A histidine on one of the target's helices sat at the heart of this site, surrounded in the model by loops from both chains of an antibody Fv. The target was an antibiotic biosynthesis monooxygenase from Desulfovibrio. All structures and outcomes here were computed predictions, and none was tested by experiment.

Target sequence: MTSHVRVTAVLIALPGKSDAVKAAIETVVPHTRKEEGCIQYDPHRCTTDSNKFLFFEEWVSQDHLDAHLHQPHLLAFREKVSGLLAHAPEVLVWKPL

Starting design: VH: QVQLVQSGAEVKKPGSSVKVSCKASGGSISDFGISWVRQAPGQGLEWMGWIFLEFDVTNYAQKFQGRVIITADESSNTAYMELNSLKSEDTAVYYCAKIGHVQVGGRTKEYIYAFDIWGQGTMVTVSS VL: DIVLTQTPLSLPVSLGDQASISCRSSQSLLDEYGKEFLHWYLQKPGQSPKLLIYKVSNRFSGVPDRFSGSGSGTDFTLKISRVEAEDLGVYFCSQAHDGKPITFGAGTKLELK

Here is the predicted structure of the unmutated complex.
């Protein structure tokens, strides 16, 4: 349990595309939360910029995260949003202090 | 062991439609993806699309977009591929195939996106 | 779409020979997570294709160890260390890169002489 992987992902929607990004997020979240090793998978929308979204993620291990990265629902999500984002998502891995 | 059994051969006229069935046994169709691949006589393999019923995901090759409909029915454990506006060039053997995965650390699935189990094929002949 | 070019298209062999089949991709198959979804199938006459090798070098269950896959990026190879009669047929490579449409090579017919 001491090797949990903590991830943030920031997505920035193109102007006029934020509702489509939100809809895609709502589709991917339930499937991701059912994955083995998914401890947290929580999307957020920025209160001061409705085009900005943030995922807080926690996974039991790197192997669980690696399996997640090629799941059918994640590939479908990435395809759906690729034309809706201003740039590639910013994904960072974190350690607690 | 998962097995896939397809419906029988069909002869169709140009402009009509065909719907091929693919019944799974030894596992639930809601637990794995089903892909459709065709092979014209003496030719190579051509991917048409897939469905992951578990994730509500359907994806089609661009060549078939608008002509192909891939569905699955959990209650009958059967996937279907419907191809509309048939042309003579659509004469082929149509395969359904299971999309494979491996277990990684416990019960975690890692999808390999290779086709590990294939149906026997369904010959569809389009002729006037 | 990603084009896979197989060479040779026909490979005559004697039983016991080593055989080597090339698959070249029109673009790199290495994704941003370091994975390559390049696969090999064998189709014997009158049969459905069967999976041999997945993700470049992993033998599928029940596949003899005389089959091996290698390569990276755009260039991939299937080798058979000692061809047996049951290995004859058409070999296809396939790719499933990064959510793009799946494509196949045109096939390589492994045949006697």
């Amino acid at each position: 349990m001491t090797s949990h992987v903590r991830v943030t992902a920031v997505l920035i929607a193109l102007p006029g595309k934020s509702d489509a990004v939100k809809a895609a997020i709502e589709t991917v979240v339930p499937h991701t939360r059912k994955e083995e090793g998914c401890i947290q998978y929580d999307p957020h929308r920025c209160t001061t910029d409705s085009n900005k979204f943030l995922f807080f993620e926690e996974w039991v291990s790197q192997d669980h995260l690696d399996a997640h990265l090629h799941q059918p629902h994640l590939l479908a999500f990435r395809e759906k949003v690729s034309g809706l984002l201003a740039h590639a998502p910013e994904v960072l891995v974190w350690k607690p202090l | 062991q998962v097995q896939l059994v397809q419906s029988g051969a069909e002869v169709k006229k140009p402009g009509s439609s065909v719907k091929v069935s693919c019944k799974a046994s030894g596992g639930s169709i809601s637990d794995f993806g089903i892909s459709w691949v065709r092979q014209a006589p003496g030719q190579g393999l051509e991917w048409m699309g897939w469905i992951f019923l578990e994730f509500d995901v359907t994806n089609y090759a661009q060549k078939f977009q608008g002509r192909v409909i891939i569905t699955a029915d959990e209650s009958s454990n059967t996937a279907y591929m419907e191809l509309n506006s048939l042309k003579s060039e659509d004469t082929a053997v149509y395969y359904c195939a299971k999309i494979g995965h491996v277990q990684v650390g416990g019960r975690t699935k890692e999808y390999i996106y290779a086709f590990d189990i294939w149906g026997q094929g369904t010959m569809v002949t389009v002729s006037s | 779409d990603i084009v896979l070019t197989q060479t040779p298209l026909s490979l005559p062999v004697s039983l016991g020979d080593q055989a080597s089949i090339s698959c070249r991709s029109s673009q790199s198959l290495l994704d941003e997570y370091g994975k390559e979804f390049l696969h090999w199938y064998l189709q014997k006459p009158g049969q459905s294709p069967k999976l041999l090798i997945y993700k470049v070098s992993n033998r599928f269950s029940g596949v003899p160890d005389r089959f091996s896959g290698s390569g990276s990026g755009t260039d991939f190879t299937l080798k058979i260390s000692r061809v047996e009669a049951e290995d004859l047929g058409v070999y296809f490579c396939s790719q499933a890169h990064d959510g793009k449409p799946i494509t196949f090579g045109a096939g390589t017919k492994l045949e006697l002489k």

Numbering runs sequentially along each chain, without an antibody scheme. Binder residues are marked VH or VL, and unmarked residues belong to the target.

That histidine, His70, began with VL Tyr33, VL Lys35 and VL Phe37 packed around it and a hydrogen bond to VL Asp31. VH Tyr113 leaned on it and hydrogen-bonded to its backbone. Nearby, the rings of VH Phe52, VH Phe55 and VH Tyr111 gathered around Pro72, while VL Glu32 and VL Asp98 formed salt bridges with Arg78.

Round 1 looked at VH F52M+V57E+R107N with VL K35L, and the predicted call was sharply reduced binding. The original side chains had rested on Pro72, Ala76, Glu36 and His70, respectively. The variant could not be placed reliably on the target, so there were no new contacts to read. Losing a ring beside proline or putting a charge against alanine could have hurt, but no single mutation could be blamed.

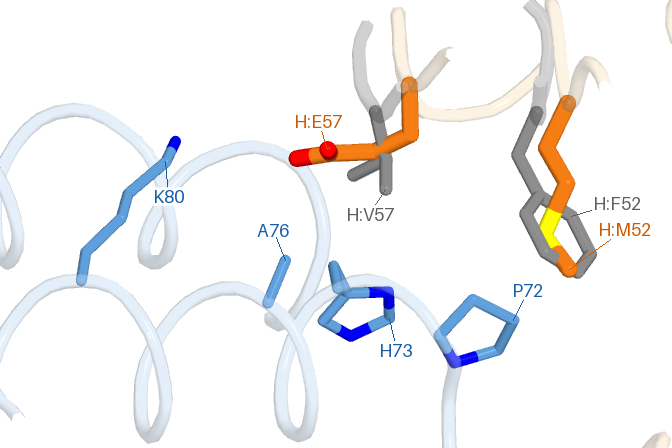
VH V57E+F52M near Pro72, His73, Ala76 and Lys80, with old side chains in gray, new ones in orange and target residues in blue. Throughout, dashed lines are the polar contacts of just the one model drawn; the text follows the consensus of the predictions, so the two can differ.

Round 2 set VH F52I+G106N+R107I with VL Y33W against the running best: about equivalent, by prediction. VH Ile52 still covered Pro72, and VH Asn106 only grazed the target. VH Ile107 exchanged the arginine's Glu36 contacts for packing on Asp63, His64 and Ala67. VL Trp33 kept Leu69 and His70 and reached Arg78, while VL Lys35 gained a salt bridge to Asp66. The rearrangement brought no net benefit, and the starting design stayed.

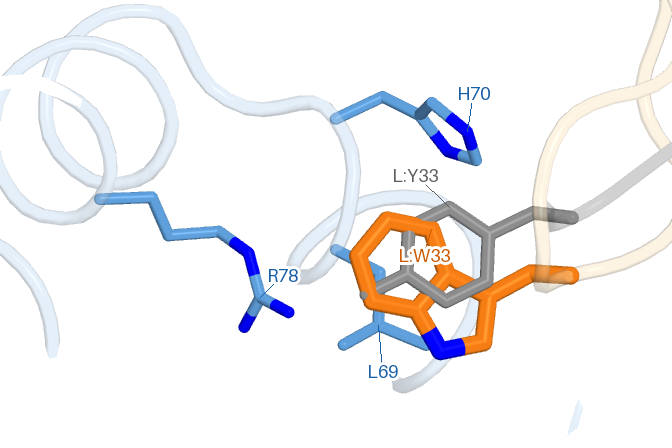
VL Y33W beside Leu69, His70 and Arg78.

Given VH F55R+D56T+G105E+Y113I in round 3, the variant was expected to fall far short of the running best. VH Phe55 had nestled against His31, Pro72 and His73, and VH Tyr113 against His70 and Leu75, whereas the other mutated residues had made little or no contact. No dependable bound structure emerged. The lost aromatic rings were the likeliest cause, though neither was isolated here.

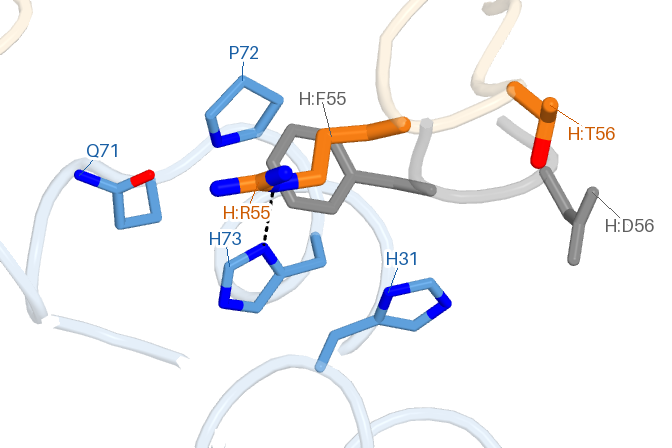
VH F55R+D56T near His31, Gln71, Pro72 and His73.

Round 4 combined VH V57A+G105D with VL D31E+K35L. Of the two designs, the better predicted binder was the running best, by a wide margin. The mutations shortened the side chain on Ala76, put an acid near Glu36 and altered both VL Asp31 and VL Lys35 at His70. Lost packing or charge repulsion was plausible, but the variant's placement was too uncertain to tell.

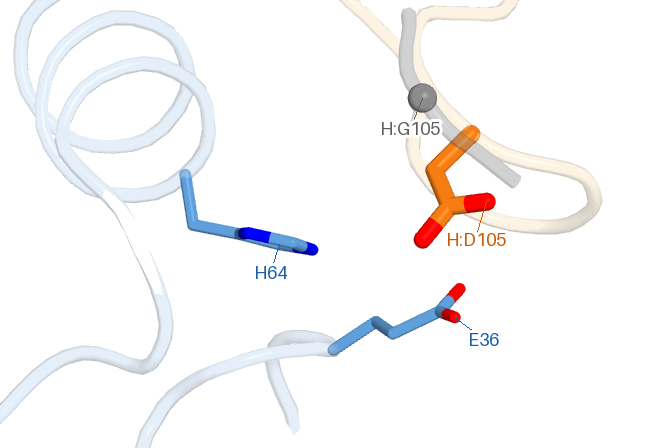
VH G105D near Glu36 and His64.

Round 5 tried VL H97F, and the prediction was essentially no change in binding. Neither histidine nor phenylalanine held a steady contact with the target there, and the mutation was left behind.

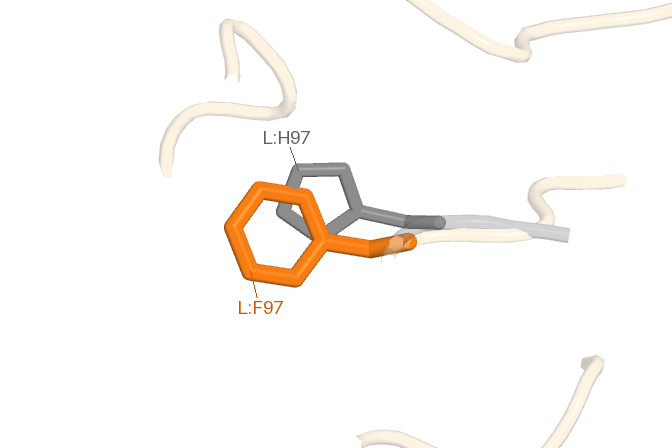
VL H97F, with no target residue close enough to be drawn.

Round 6 compared VH R107L with the running best: weaker, as modelled. Leucine kept the backbone hydrogen bond to Glu36 but lost the arginine's packing on that residue. A long, positive side chain may have suited this acidic neighbor better, and new packing between VH Glu110 and Ala67 did not make up the difference.

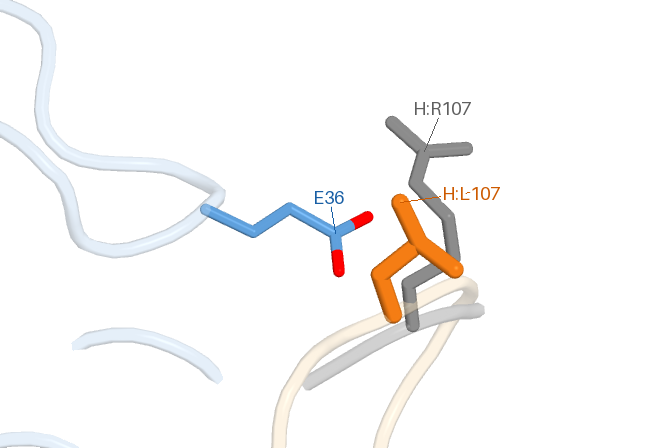
VH R107L beside Glu36.

With VH Y113F in round 7, the variant was expected to bind far less well than the running best. Only a hydroxyl was removed, yet the model no longer settled on a bound arrangement. Phenylalanine could in principle pack on His70 and Leu75 as tyrosine had, so the hydrogen bond to the His70 backbone was probably what held this part of the interface in place.

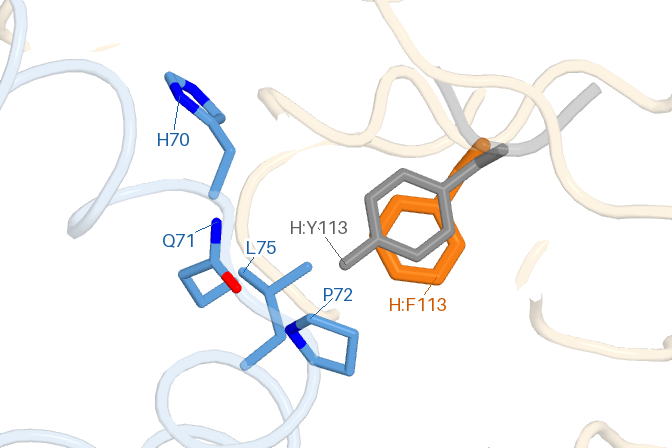
VH Y113F among His70, Gln71, Pro72 and Leu75.

In round 8, between the running best and the VL K100F variant, the better predicted binder was the variant. The lysine had made no lasting contact, whereas phenylalanine packed on Glu79. Even a glutamate offers nonpolar carbons for a ring to lie against. Arg78 also changed partners, losing its salt bridge with VL Asp98 and gaining a hydrogen bond with VL Tyr33. The mutation was carried forward.

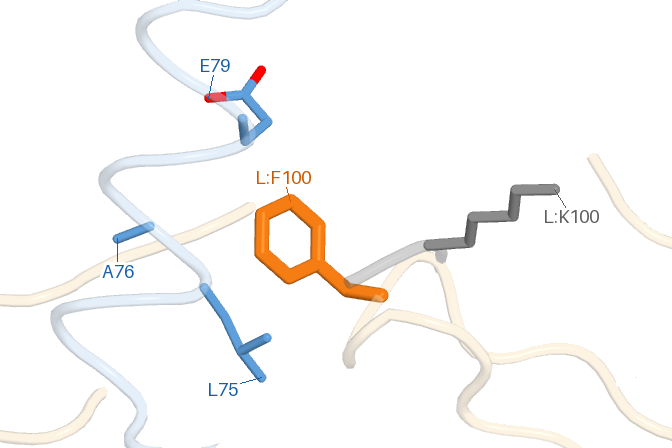
VL K100F near Leu75, Ala76 and Glu79.

Round 9 looked at VL D98N, and the predicted call was enhanced binding. Both side chains merely brushed Leu75, so the contacts did not explain the gain. Perhaps the aspartate's charge had become a liability once its salt bridge was gone. VL Asn98 joined the running best.

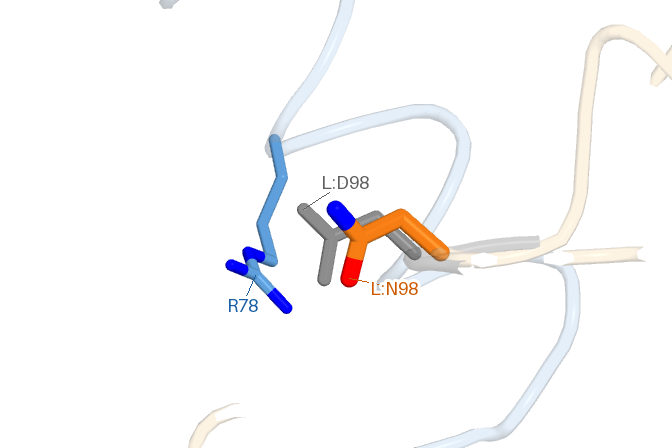
VL D98N near Arg78.

Round 10 set VH I29V+I34V+V102N with VL Y33T against the running best: stronger, by prediction. VL Thr33 kept the tyrosine's packing on Leu69 and His70, added Asp66 and hydrogen-bonded to His70, while VL Glu32 settled onto Leu69. The mutated VH positions had no steady target contact before or after. A small hydroxyl-bearing side chain fitting closely against the helix was thus the most visible explanation, though it was not tested alone. All four mutations were kept.

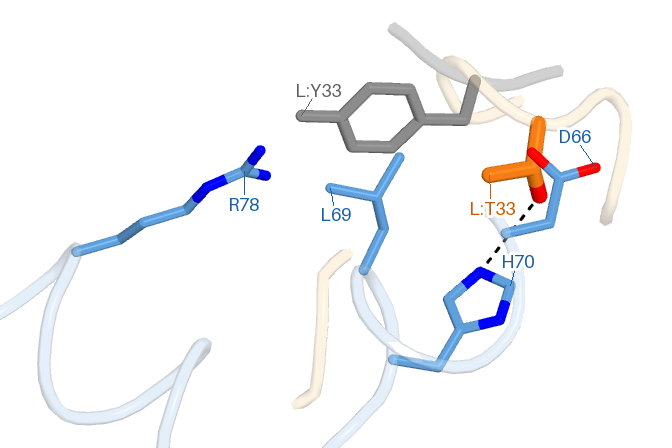
VL Y33T beside Asp66, Leu69, His70 and Arg78.

Given VH Y111F in round 11, the variant was expected roughly to equal the running best. Either ring packed on Pro72, suggesting that this hydroxyl, unlike that of VH Tyr113, contributed little. The tyrosine stayed.

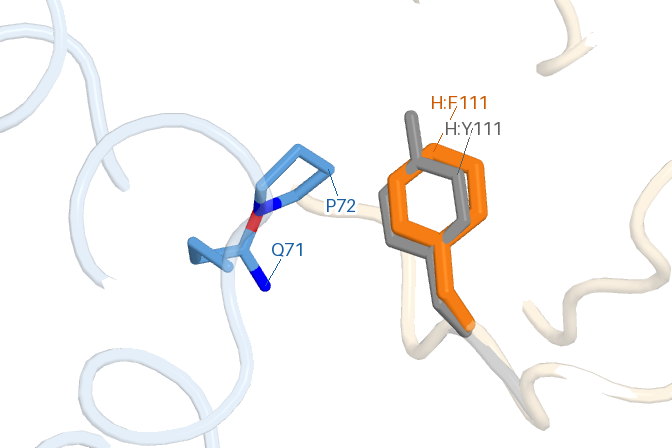
VH Y111F beside Gln71 and Pro72.

In round 12, of the running best and the VL F100Y variant, the better modelled binder was the running best. VL Phe100 by then lay against both Leu75 and Glu79. Tyrosine added a hydrogen bond to Glu79 but gave up Leu75, and the nonpolar contact was apparently worth more.

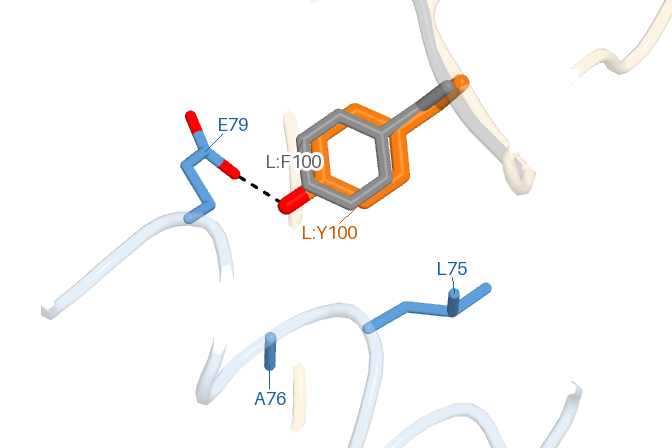
VL F100Y near Leu75, Ala76 and Glu79.

Round 13 tried VH N59K, and the prediction was reduced binding. Where asparagine had skimmed Ala76, lysine packed on Ala76 and Glu79 and formed a salt bridge with the latter. Some packing appeared elsewhere too, but VH Phe55 lost its packing on His31 and VL Thr33 its hydrogen bond to His70. The attractive charge pair may have shifted the binder away from more valuable contacts.

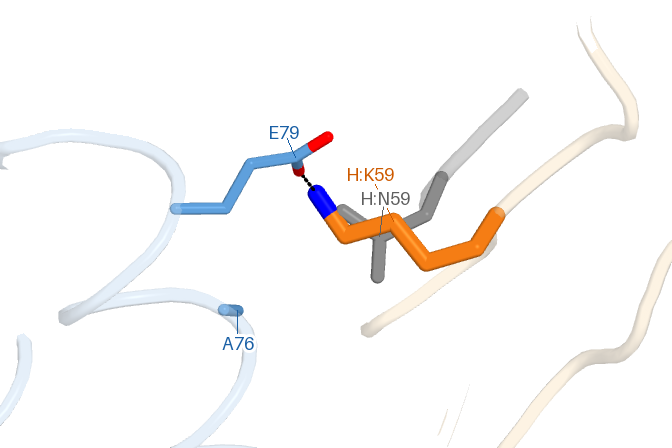
VH N59K beside Ala76 and Glu79.

Round 14 compared VH V104L with the running best: about equivalent, as computed. Valine had just grazed Glu36, and the longer leucine packed on His64 instead. This peripheral contact brought no evident gain, so valine remained.

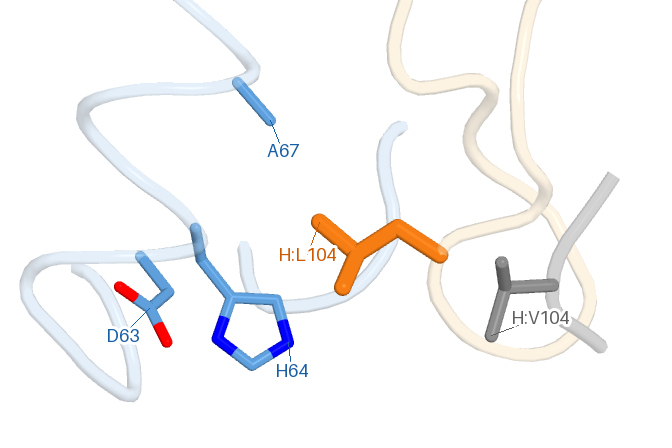
VH V104L near Asp63, His64 and Ala67.

With VH F55H+G106E and VL T33Y+N98D in round 15, the variant was expected to fall short of the running best. VH His55 gained a hydrogen bond to His73 but stopped packing on His31, which VH Asp56 now engaged, and the VH Glu106 backbone bonded to Glu36. VL Tyr33 hydrogen-bonded to Arg78 instead of His70 and lost Asp66, while VL Asp98 stayed barely in reach of Leu75. Undoing two previously accepted mutations probably contributed, but their effect could not be separated from the VH changes.

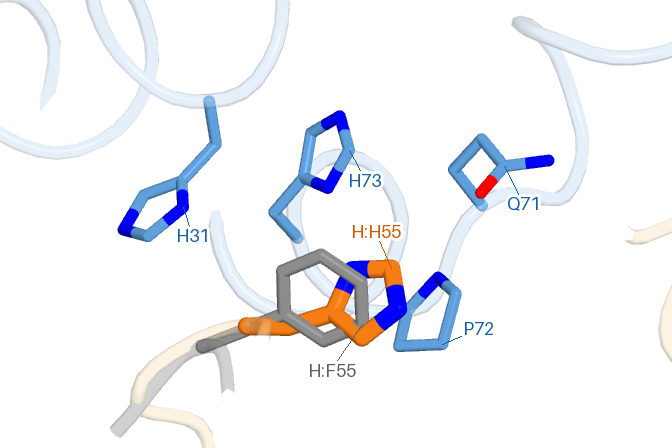
VH F55H among His31, Gln71, Pro72 and His73.

In round 16, between the running best and the VH R107H variant, neither was clearly the better predicted binder. The arginine had by then left Glu36 and was hydrogen-bonded to the Lys34 backbone. Histidine only brushed Lys34, suggesting that this bond was worth little. The mutation was not adopted.

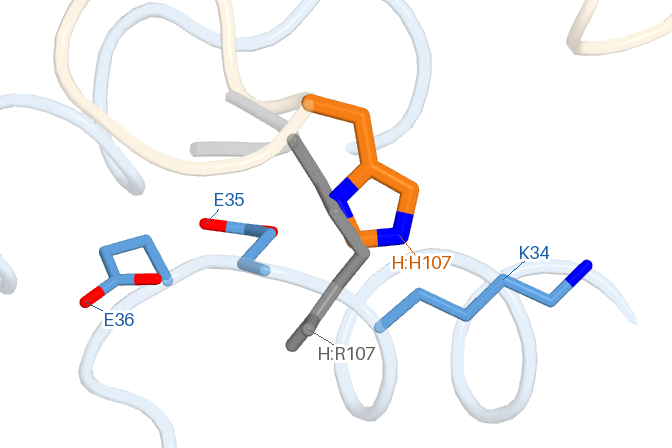
VH R107H near Lys34, Glu35 and Glu36.

Round 17 looked at VH R107G, and the predicted call was about the same binding. Glycine lost the Lys34 bond and made no steady contact in its place. The earlier penalty for leucine had come when the arginine still packed on Glu36, so this side chain's value seemed to depend on the surrounding design. The arginine was retained.

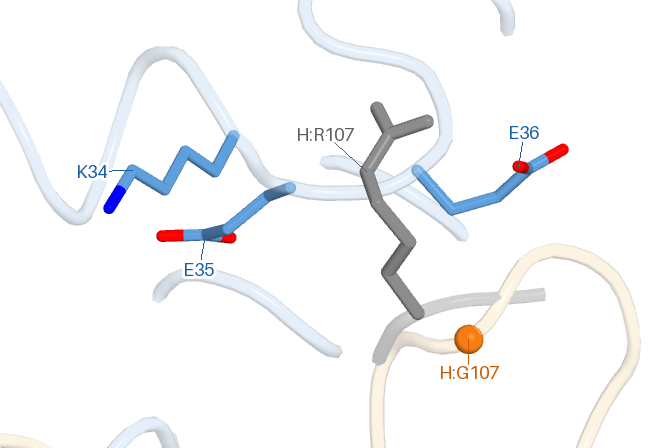
VH R107G near Lys34, Glu35 and Glu36.

The overall best was the design from round 10, carrying VH I29V+I34V+V102N and VL Y33T+D98N+K100F. It had a confidently modelled interface and was predicted to bind far better than the start.

Final design: VH: QVQLVQSGAEVKKPGSSVKVSCKASGGSVSDFGVSWVRQAPGQGLEWMGWIFLEFDVTNYAQKFQGRVIITADESSNTAYMELNSLKSEDTAVYYCAKIGHNQVGGRTKEYIYAFDIWGQGTMVTVSS VL: DIVLTQTPLSLPVSLGDQASISCRSSQSLLDETGKEFLHWYLQKPGQSPKLLIYKVSNRFSGVPDRFSGSGSGTDFTLKISRVEAEDLGVYFCSQAHNGFPITFGAGTKLELK

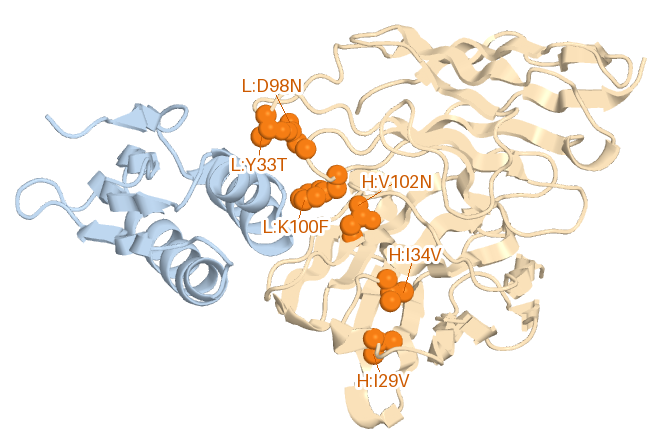
The whole final complex, with the target in pale blue, the binder in pale orange and side chains that differ from the start as orange spheres.

The predictions favored a binder built around His70 and Pro72. At His70, the clearest requirement was VH Tyr113 with its hydroxyl, supported by VL Asp31, VL Lys35, VL Phe37 and probably the small, polar VL Thr33. Pro72 was best left under nonpolar side chains at VH positions 52, 55 and 111, with phenylalanine or tyrosine serving at the last. Toward Leu75 and Glu79, the predictions preferred a plain phenyl ring at VL position 100 and, with it in place, a neutral amide at VL position 98, leaving VL Glu32 to pair with Arg78. VH positions 104 and 107 tolerated the changes tried on the best design. The things to avoid were removing the VH Tyr113 hydroxyl, replacing several contacts around His70 and Pro72 with unlike side chains at once, and reaching for Glu79 with polar groups at the cost of existing packing.